Biochemist: A tyrosine stands out on one strand of this site, with the binder against both its ring and its backbone. It belongs to our target, a DUF6968 domain-containing protein from an unclassified Mesorhizobium.

The target sequence is: MAETFIERHFELGSTDEVTARFFRPVKRELDFCCDYEIAWPDKTRRFHAYGIDEVQALTLALRMAHANLLSSPEAKRGEIRWLGSSDLGLPVDSLPNPPSV

The starting 85-residue minibinder is: MSEDELREFADELNEELYKLVFEYGDKGFSGSAVLYYVEDGDVIFKFAFTYKNRLYIIVLRNPDALDLEEILEYIRRILERLARQ

Computed backbone of the complex, before any changes:
């Protein structure tokens, strides 16, 4: 069972919070798996990132958690903040889209 | 589709995505993650992988059917095109 090893708490509006929780990467047969959760006040959703080593799995989990939060209606309304800022301090997705097929 | 059904589909897709990306490991592909959410009633999937140390994200909005093989074949074509650049 994976265990939580990194968390960040974000302000959600004036009175609530949303939490990103990251679990220690776990070696599997062909890869490493870094689970993460986005815990909203009314629901928690769990996701998986896979990488060739612990660092890649964790880095991908951090990037995808950032994308998850930014895709939310709450973020689009400017309601999610870290240290009072809408900059959540997580790794950004800065690369272009892949070519169409 | 229920939240549980979406989560289970995404988990299976994420595992299969990694296997597909792993097939292209000698070309510089690695890693995988699948994110899903609902936006304005639409189901959105984001598929992530790394190619030559760059993160790529493929976005599918409202796939006509949640057909694992069709989605993986679509992603395979993208990997093939990237590998030829």
């Amino acid at each position: 069972m994976a265990e939580t090893f990194i968390e960040r708490h974000f302000e959600l509006g004036s009175t609530d919070e949303v939490t990103a929780r990251f679990f220690r990467p776990v070696k599997r047969e062909l890869d490493f798996c870094c689970d993460y959760e986005i815990a909203w006040p009314d629901k928690t959703r769990r996701f998986h990132a896979y990488g060739i080593d612990e660092v890649q799995a964790l880095t991908l989990a951090l990037r995808m958690a950032h994308a998850n939060l930014l895709s939310s209606p709450e973020a689009k309304r400017g309601e999610i903040r870290w240290l009072g800022s809408s900059d959540l301090g997580l790794p950004v997705d800065s690369l272009p889209n892949p070519p169409s097929v | 589709m229920s939240e549980d059904e979406l989560r289970e589909f995404a988990d299976e897709l994420n595992e299969e995505l990694y296997k597909l990306v792993f097939e292209y490991g000698d070309k510089g592909f690695s890693g995988s993650a699948v994110l899903y959410y609902v936006e304005d009633g639409d189901v959105i999937f984001k598929f992530a992988f790394t190619y030559k140390n760059r993160l790529y994200i493929i976005v599918l909005r409202n796939p006509d059917a949640l057909d694992l093989e069709e989605i993986l074949e679509y992603i395979r074509r993208i990997l093939e095109r990237l590998a030829r650049q």

Structural biologist: All structures and binding effects here are computed predictions, not experimental findings. Each mutant alters the best binder so far, which we'll call the template.

Biochemist: Tyr18Arg replaces a first-helix residue lying against target Asp31, Tyr50 and Gly51. How would you describe its predicted impact on binding?

Structural biologist: Positive, by prediction, so this becomes the template. Arginine stays against Tyr50 and forms a salt bridge with Asp31. That charge pairing probably outweighs the loss of links from binder Asp11 and Glu15 to target His48 and Arg28.

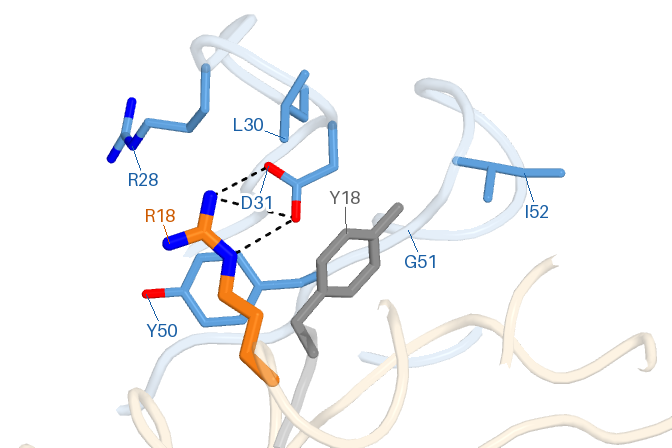
Tyr18Arg near target Asp31 and Tyr50, with the old side chain gray, the new one orange and target residues blue. Throughout, dashed lines are the polar contacts of just the one model drawn; the description keeps to bonds found in a majority of the models.

Biochemist: Arg18Lys+Phe22Asn changes that arginine and a helix neighbor that grazes target Leu30. Would one anticipate weaker binding?

Structural biologist: Yes, much weaker binding is predicted. Lysine keeps the salt bridge but sits near positive target Arg28, while asparagine makes no lasting contact. Either repulsion or the missing aromatic ring could be responsible.

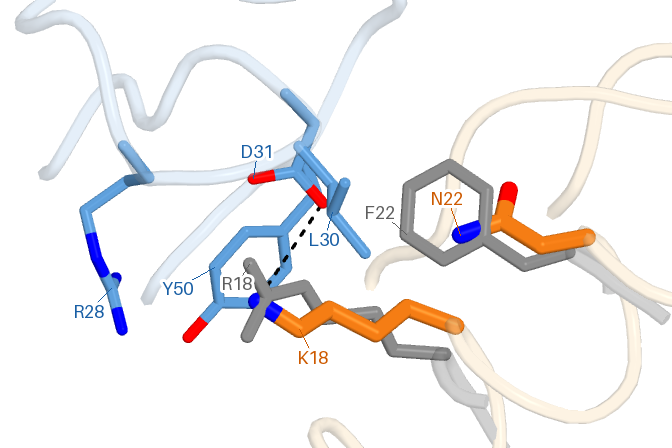
Arg18Lys+Phe22Asn with target Arg28, Leu30, Asp31 and Tyr50.

Biochemist: In Tyr37Phe+Ile78Thr, the first-strand tyrosine touches target Ser71, and the second-helix isoleucine touches target Val101. Is the computed effect on affinity positive, negative or null?

Structural biologist: Essentially null in the model, so the template stays. Phenylalanine still meets Ser71, while threonine lets go of Val101. Neither the tyrosine hydroxyl nor that helix contact seems essential here.

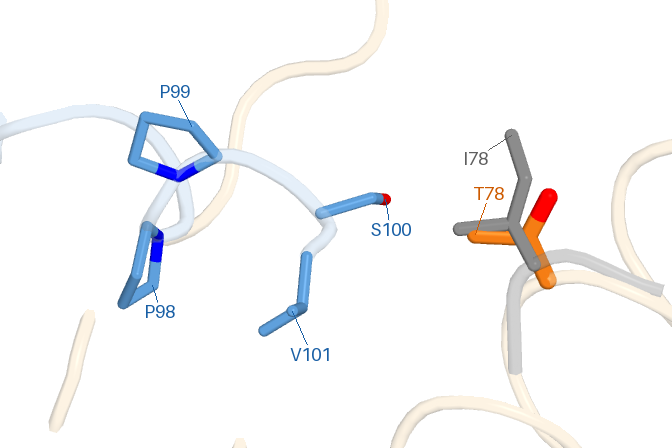
Ile78Thr beside target Pro98 through Val101.

Biochemist: Glu3Lys+Ser32Leu changes a first-helix glutamate bridged to target Arg45 and a first-strand serine that rests on target Tyr50 and pairs with its backbone. Does the modelled complex tighten or loosen?

Structural biologist: It loosens greatly in the model. The salt bridge disappears, and leucine keeps only the backbone hydrogen bond. Lysine cannot complement a positive arginine, and leucine may fit poorly beside the ring, but their effects can't be separated.

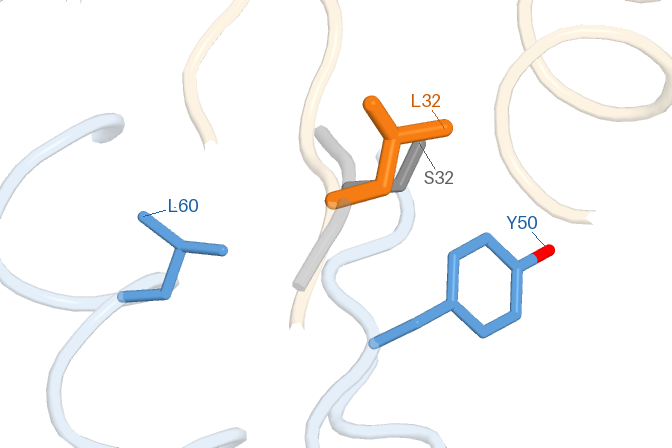
Ser32Leu with target Tyr50 and Leu60.

Biochemist: Tyr37Leu+Ala48Ile replaces the tyrosine on target Ser71 and a second-strand alanine on target Met64. What is the likely impact?

Structural biologist: Negative, the prediction says. Leucine hardly reaches Ser71, isoleucine stays on Met64, and binder Leu35 loses target Phe47. The branched isoleucine may disturb how the sheet sits against the target helix, though this pair cannot establish that.

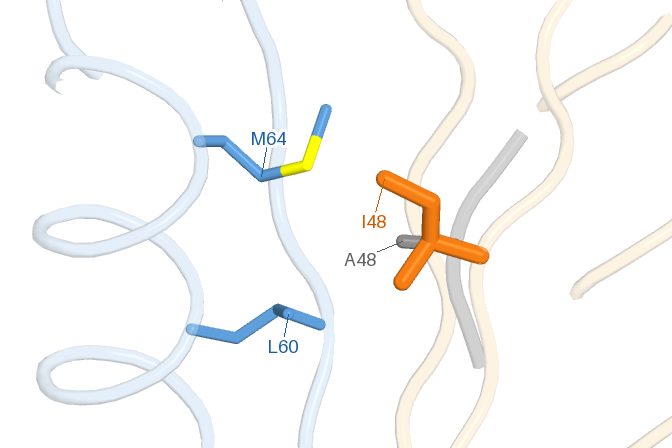
Ala48Ile with target Leu60 and Met64.

Biochemist: Phe22Met+Ile78Glu alters the light touch on target Leu30 and the contact with target Val101. Should we expect poorer binding?

Structural biologist: No, comparable binding is expected, and the template stands. Methionine settles against target Leu30 and Asp31, while glutamate finds no stable partner. A gain and a loss may cancel, or both may matter little.

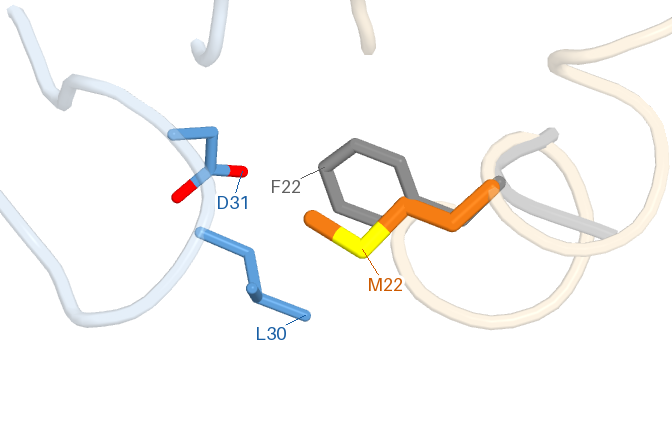
Phe22Met beside target Leu30 and Asp31.

Biochemist: Ala33Leu+Leu35Arg is on the first strand. The alanine contacts target Ala49, Leu60 and Met64; the leucine contacts target Phe47, Met64, Ala67 and Asn68. Positive, negative or null?

Structural biologist: Strongly negative by prediction, with no reliable placement of the binder to read contacts from. Extra bulk and a charge probably suit this largely hydrophobic patch poorly, since burying a charge means stripping away its water.

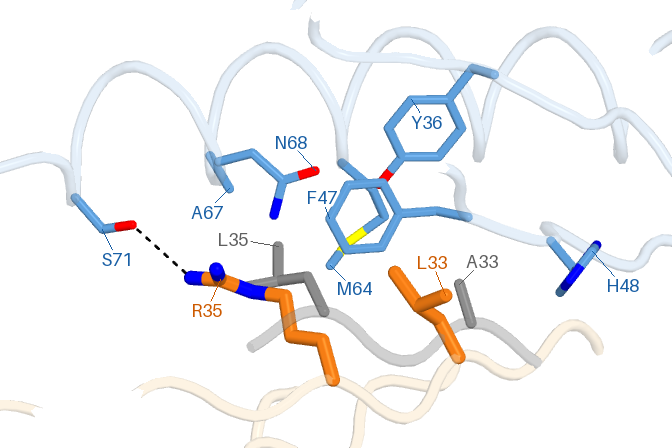
Ala33Leu+Leu35Arg with target Phe47, Met64, Ala67 and Asn68.

Biochemist: Asn14Ile+Tyr37Leu revisits the tyrosine on target Ser71 and replaces a first-helix asparagine that touches target Tyr50 and hydrogen-bonds to the backbone of target His48. Is the modelled complex tighter or looser?

Structural biologist: Neither; modelled binding is similar, so we keep the template. Isoleucine retains Tyr50 without the hydrogen bond, and leucine only brushes Ser71. Tyr37Leu looks tolerable, which casts suspicion on its earlier partner, Ala48Ile.

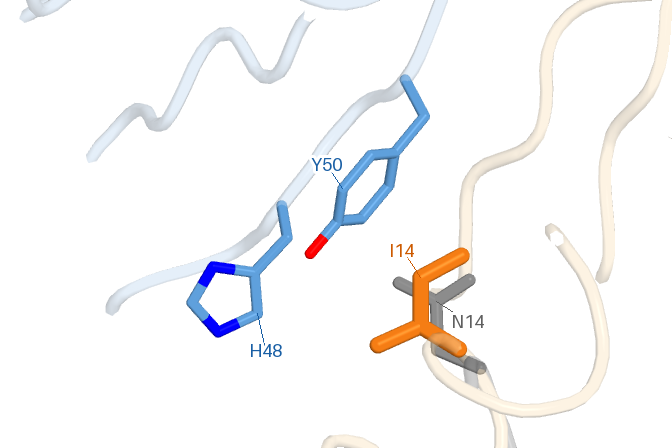
Asn14Ile with target His48 and Tyr50.

Biochemist: Glu39Lys+Ala48Ser changes a first-strand glutamate paired with target Lys76, plus the alanine on target Met64. How does predicted binding respond?

Structural biologist: Negatively, according to the model. The salt bridge gives way to two neighboring positive charges, and serine brings a polar hydroxyl to the methionine contact. Either could plausibly carry a cost.

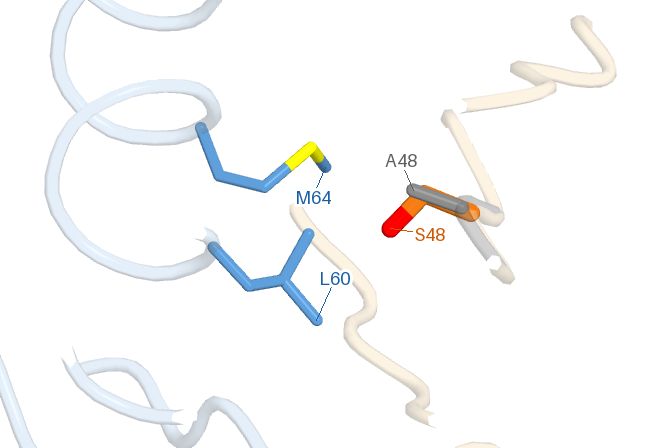
Ala48Ser beside target Leu60 and Met64.

Biochemist: Asn14Ser+Glu39Gly shortens both the asparagine on target His48 and Tyr50 and the glutamate bridged to target Lys76. Would you anticipate weaker binding?

Structural biologist: No, better binding is predicted, and both changes enter the template. Serine only skims those residues, and glycine has no steady partner. Elsewhere, binder Asp11 regains its bond to target His48, and binder Arg18 and Tyr37 gain packing against target Asp31 and Ser72, respectively. The interface may settle differently, but the changed residues' own contacts don't explain the gain.

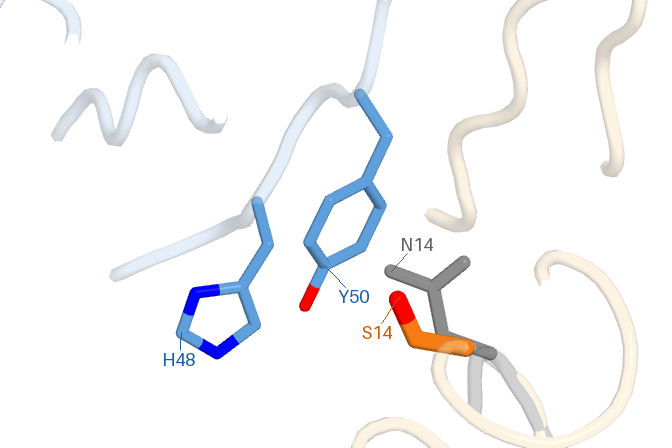
Asn14Ser with target His48 and Tyr50.

Biochemist: Ser14Leu+Leu35Ala enlarges that lightly touching serine and trims the leucine on target Phe47, Met64, Ala67 and Asn68. Is the effect positive, negative or null?

Structural biologist: Positive in the prediction, making this the template. Leu14 lies against target His48 and Tyr50, while Ala35 keeps only Phe47. The backbone of binder Tyr36 now hydrogen-bonds to target Asn68, and binder Tyr37 trades target Ser71 for Glu74. Leucine may cover the rings better while alanine lets the strand approach, but neither earns the credit alone.

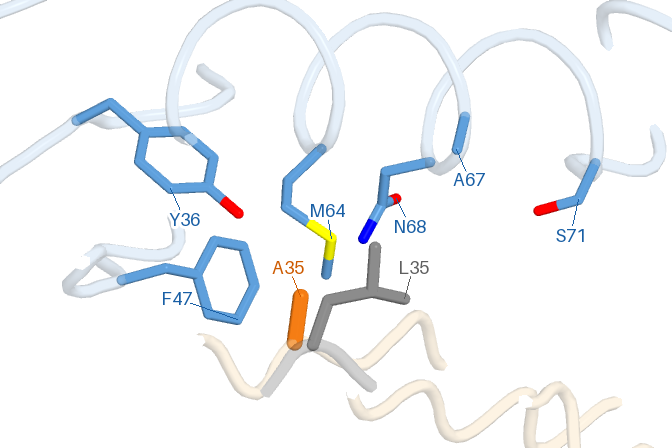
Leu35Ala with target Phe47, Met64, Ala67 and Asn68.

Biochemist: Take Ala48Ile by itself, at the alanine facing target Met64. In the model, does it tighten or loosen the complex?

Structural biologist: It loosens the modelled complex. Isoleucine reaches target Leu60 and Met64, but binder Ala33 loses both. The larger side chain seems to displace a neighbor from the surface they share.

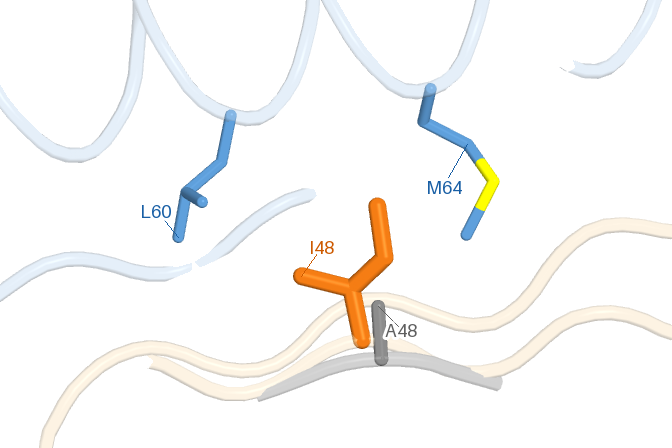
Ala48Ile beside target Leu60 and Met64.

Biochemist: Ile57Glu+Arg77Lys changes a third-strand isoleucine, now on target Met64, and a second-helix arginine on target Val101. How would you describe the impact?

Structural biologist: Negative, as computed. Lysine preserves the Val101 contact, whereas glutamate leaves Met64 for target Leu95. Lost hydrophobic cover on the methionine is the likelier cause, though it isn't isolated.

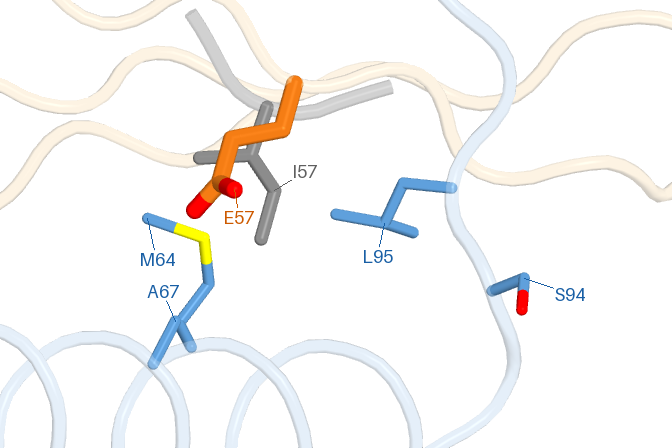
Ile57Glu with target Met64, Ala67, Ser94 and Leu95.

Biochemist: Asp11Glu lengthens a first-helix residue that now scarcely reaches target His48. Is this mutant predicted to bind less well than the template?

Structural biologist: No, comparable binding is expected, and the template stays. Glutamate also just grazes His48, so the extra reach apparently adds nothing useful.

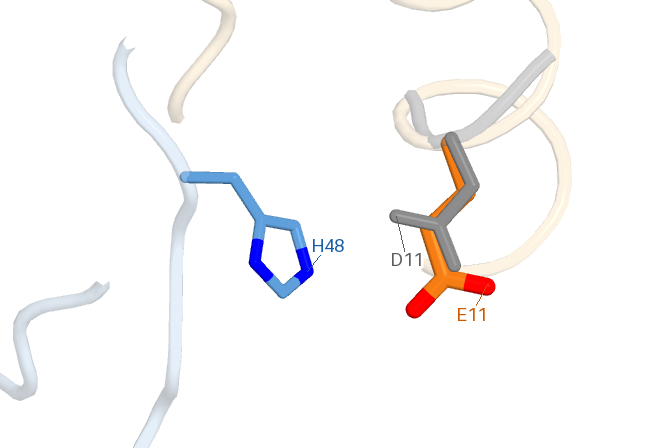
Asp11Glu beside target His48.

Biochemist: Ala33Met+Tyr36Gln replaces the alanine on target Ala49, Leu60 and Met64, and the binder tyrosine that lies on target Arg45 and Phe47 and bonds to Asn68. Which way does computed affinity go, if any?

Structural biologist: Sharply down, by prediction, and the binder has no dependable docked position. Both mutants that enlarge Ala33 behave this way, suggesting little room there, although each carries another change, here the loss of an aromatic ring.

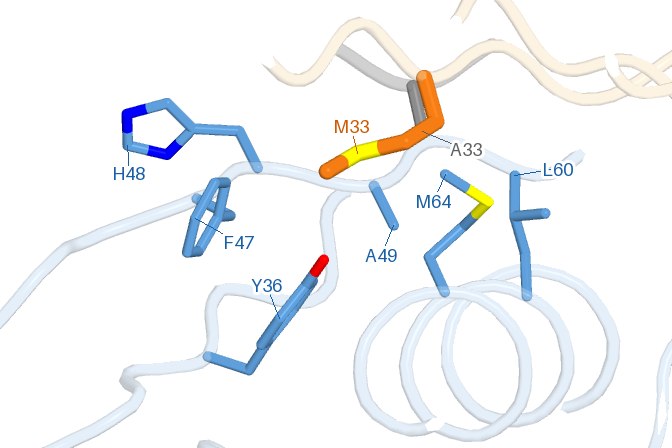
Ala33Met with target Phe47, Ala49, Leu60 and Met64.

Biochemist: Ala10Glu adds a charge at a first-helix position with no regular target contact. Does the predicted complex tighten or loosen?

Structural biologist: It loosens in the model. Glutamate touches target Phe47 and bridges to target Arg45, but binder Glu3 loses that arginine, and binder Ala33 loses target Leu60. The new salt bridge seems merely to replace an existing one while disturbing the packing.

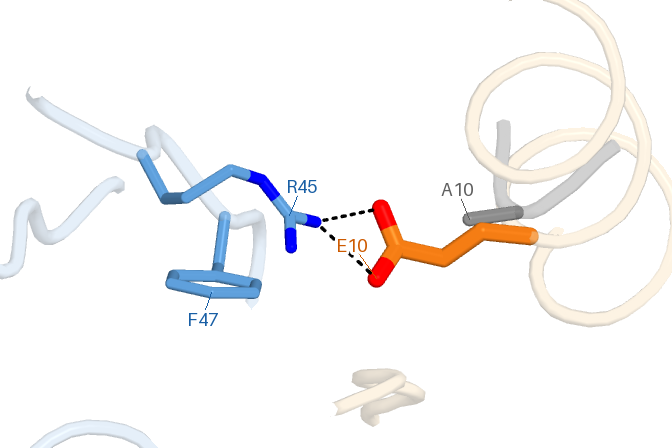
Ala10Glu with target Arg45 and Phe47.

Biochemist: Arg7Glu+Leu55Pro changes a first-helix arginine with no steady target partner and a third-strand leucine on target Leu60 and Arg63. What impact would you expect?

Structural biologist: Negligible, the model suggests, so neither is kept. Proline touches target Arg63 and Leu95. It often disrupts strands because it lacks a backbone amide hydrogen, but new contacts, including binder Ile57 on target Arg63, may compensate.

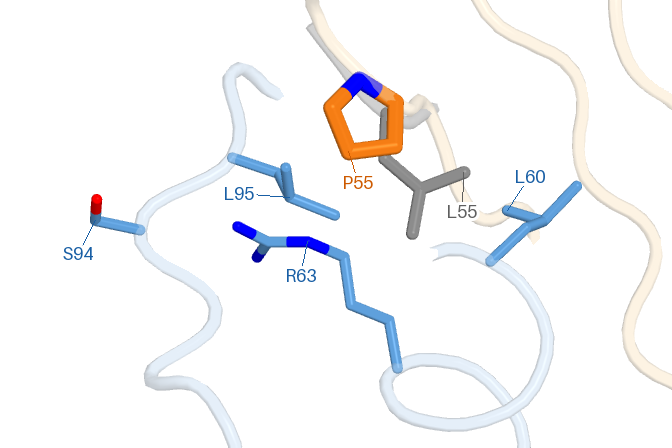
Leu55Pro with target Leu60, Arg63, Ser94 and Leu95.

Biochemist: Arg18Tyr+Ala35Leu restores two starting residues, replacing the arginine on target Asp31 and Tyr50 and the alanine on target Phe47. Would one anticipate weaker binding?

Structural biologist: Yes, far weaker binding is predicted. Tyrosine touches both partners but cannot form the salt bridge. Leucine regains target Met64, Ala67 and Asn68, yet binder Tyr36 loses its backbone bond to Asn68. Broader side-chain contact may come at the expense of the strand's fit, though the lost charge could also account for the drop.

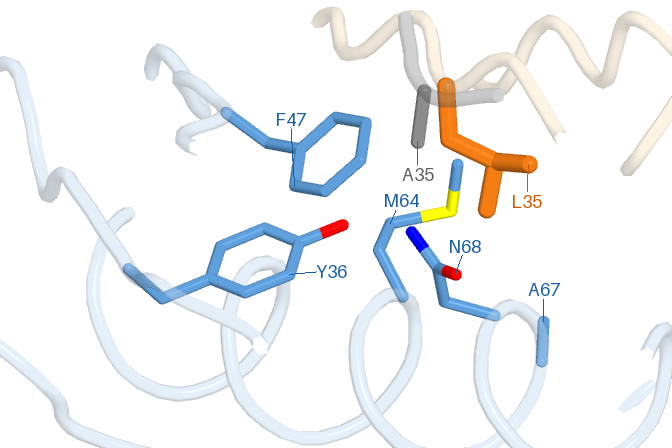
Ala35Leu with target Phe47, Met64, Ala67 and Asn68.

Biochemist: Which design comes out best overall?

Structural biologist: The one carrying Asn14Leu+Tyr18Arg+Leu35Ala+Glu39Gly. It is predicted to bind far better than the starting design, with a confidently modelled interface.

Its sequence is: MSEDELREFADELLEELRKLVFEYGDKGFSGSAVAYYVGDGDVIFKFAFTYKNRLYIIVLRNPDALDLEEILEYIRRILERLARQ

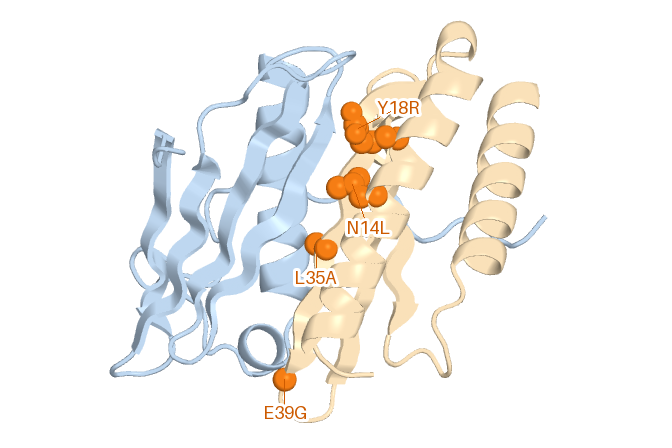
The whole final complex, with the target pale blue, the binder pale orange and side chains that differ from the start as orange spheres.

Biochemist: So what does this target want from a binder?

Structural biologist: The predictions favor a closely seated strand, with binder Ser32 paired to the backbone of target Tyr50 and the backbone of binder Tyr36 bonded to target Asn68. Against target Phe47, Leu60 and Met64, they favor small alanines at binder positions 33, 35 and 48, with hydrophobic Ile57 alongside. On the binder's first helix, they favor Arg18 for target Asp31, Glu3 for target Arg45, and Leu14 over target His48 and Tyr50. Binder position 39 needs no salt bridge, and position 78 appears tolerant.

They disfavor extra bulk at binder positions 33 and 48, charges at 35 and 57, lysines facing target Arg45 or Lys76, and a second acid competing for Arg45. Single changes support the preference for binder Arg18, Ala48 and Ala10; the other preferences rest on paired changes and are less certain.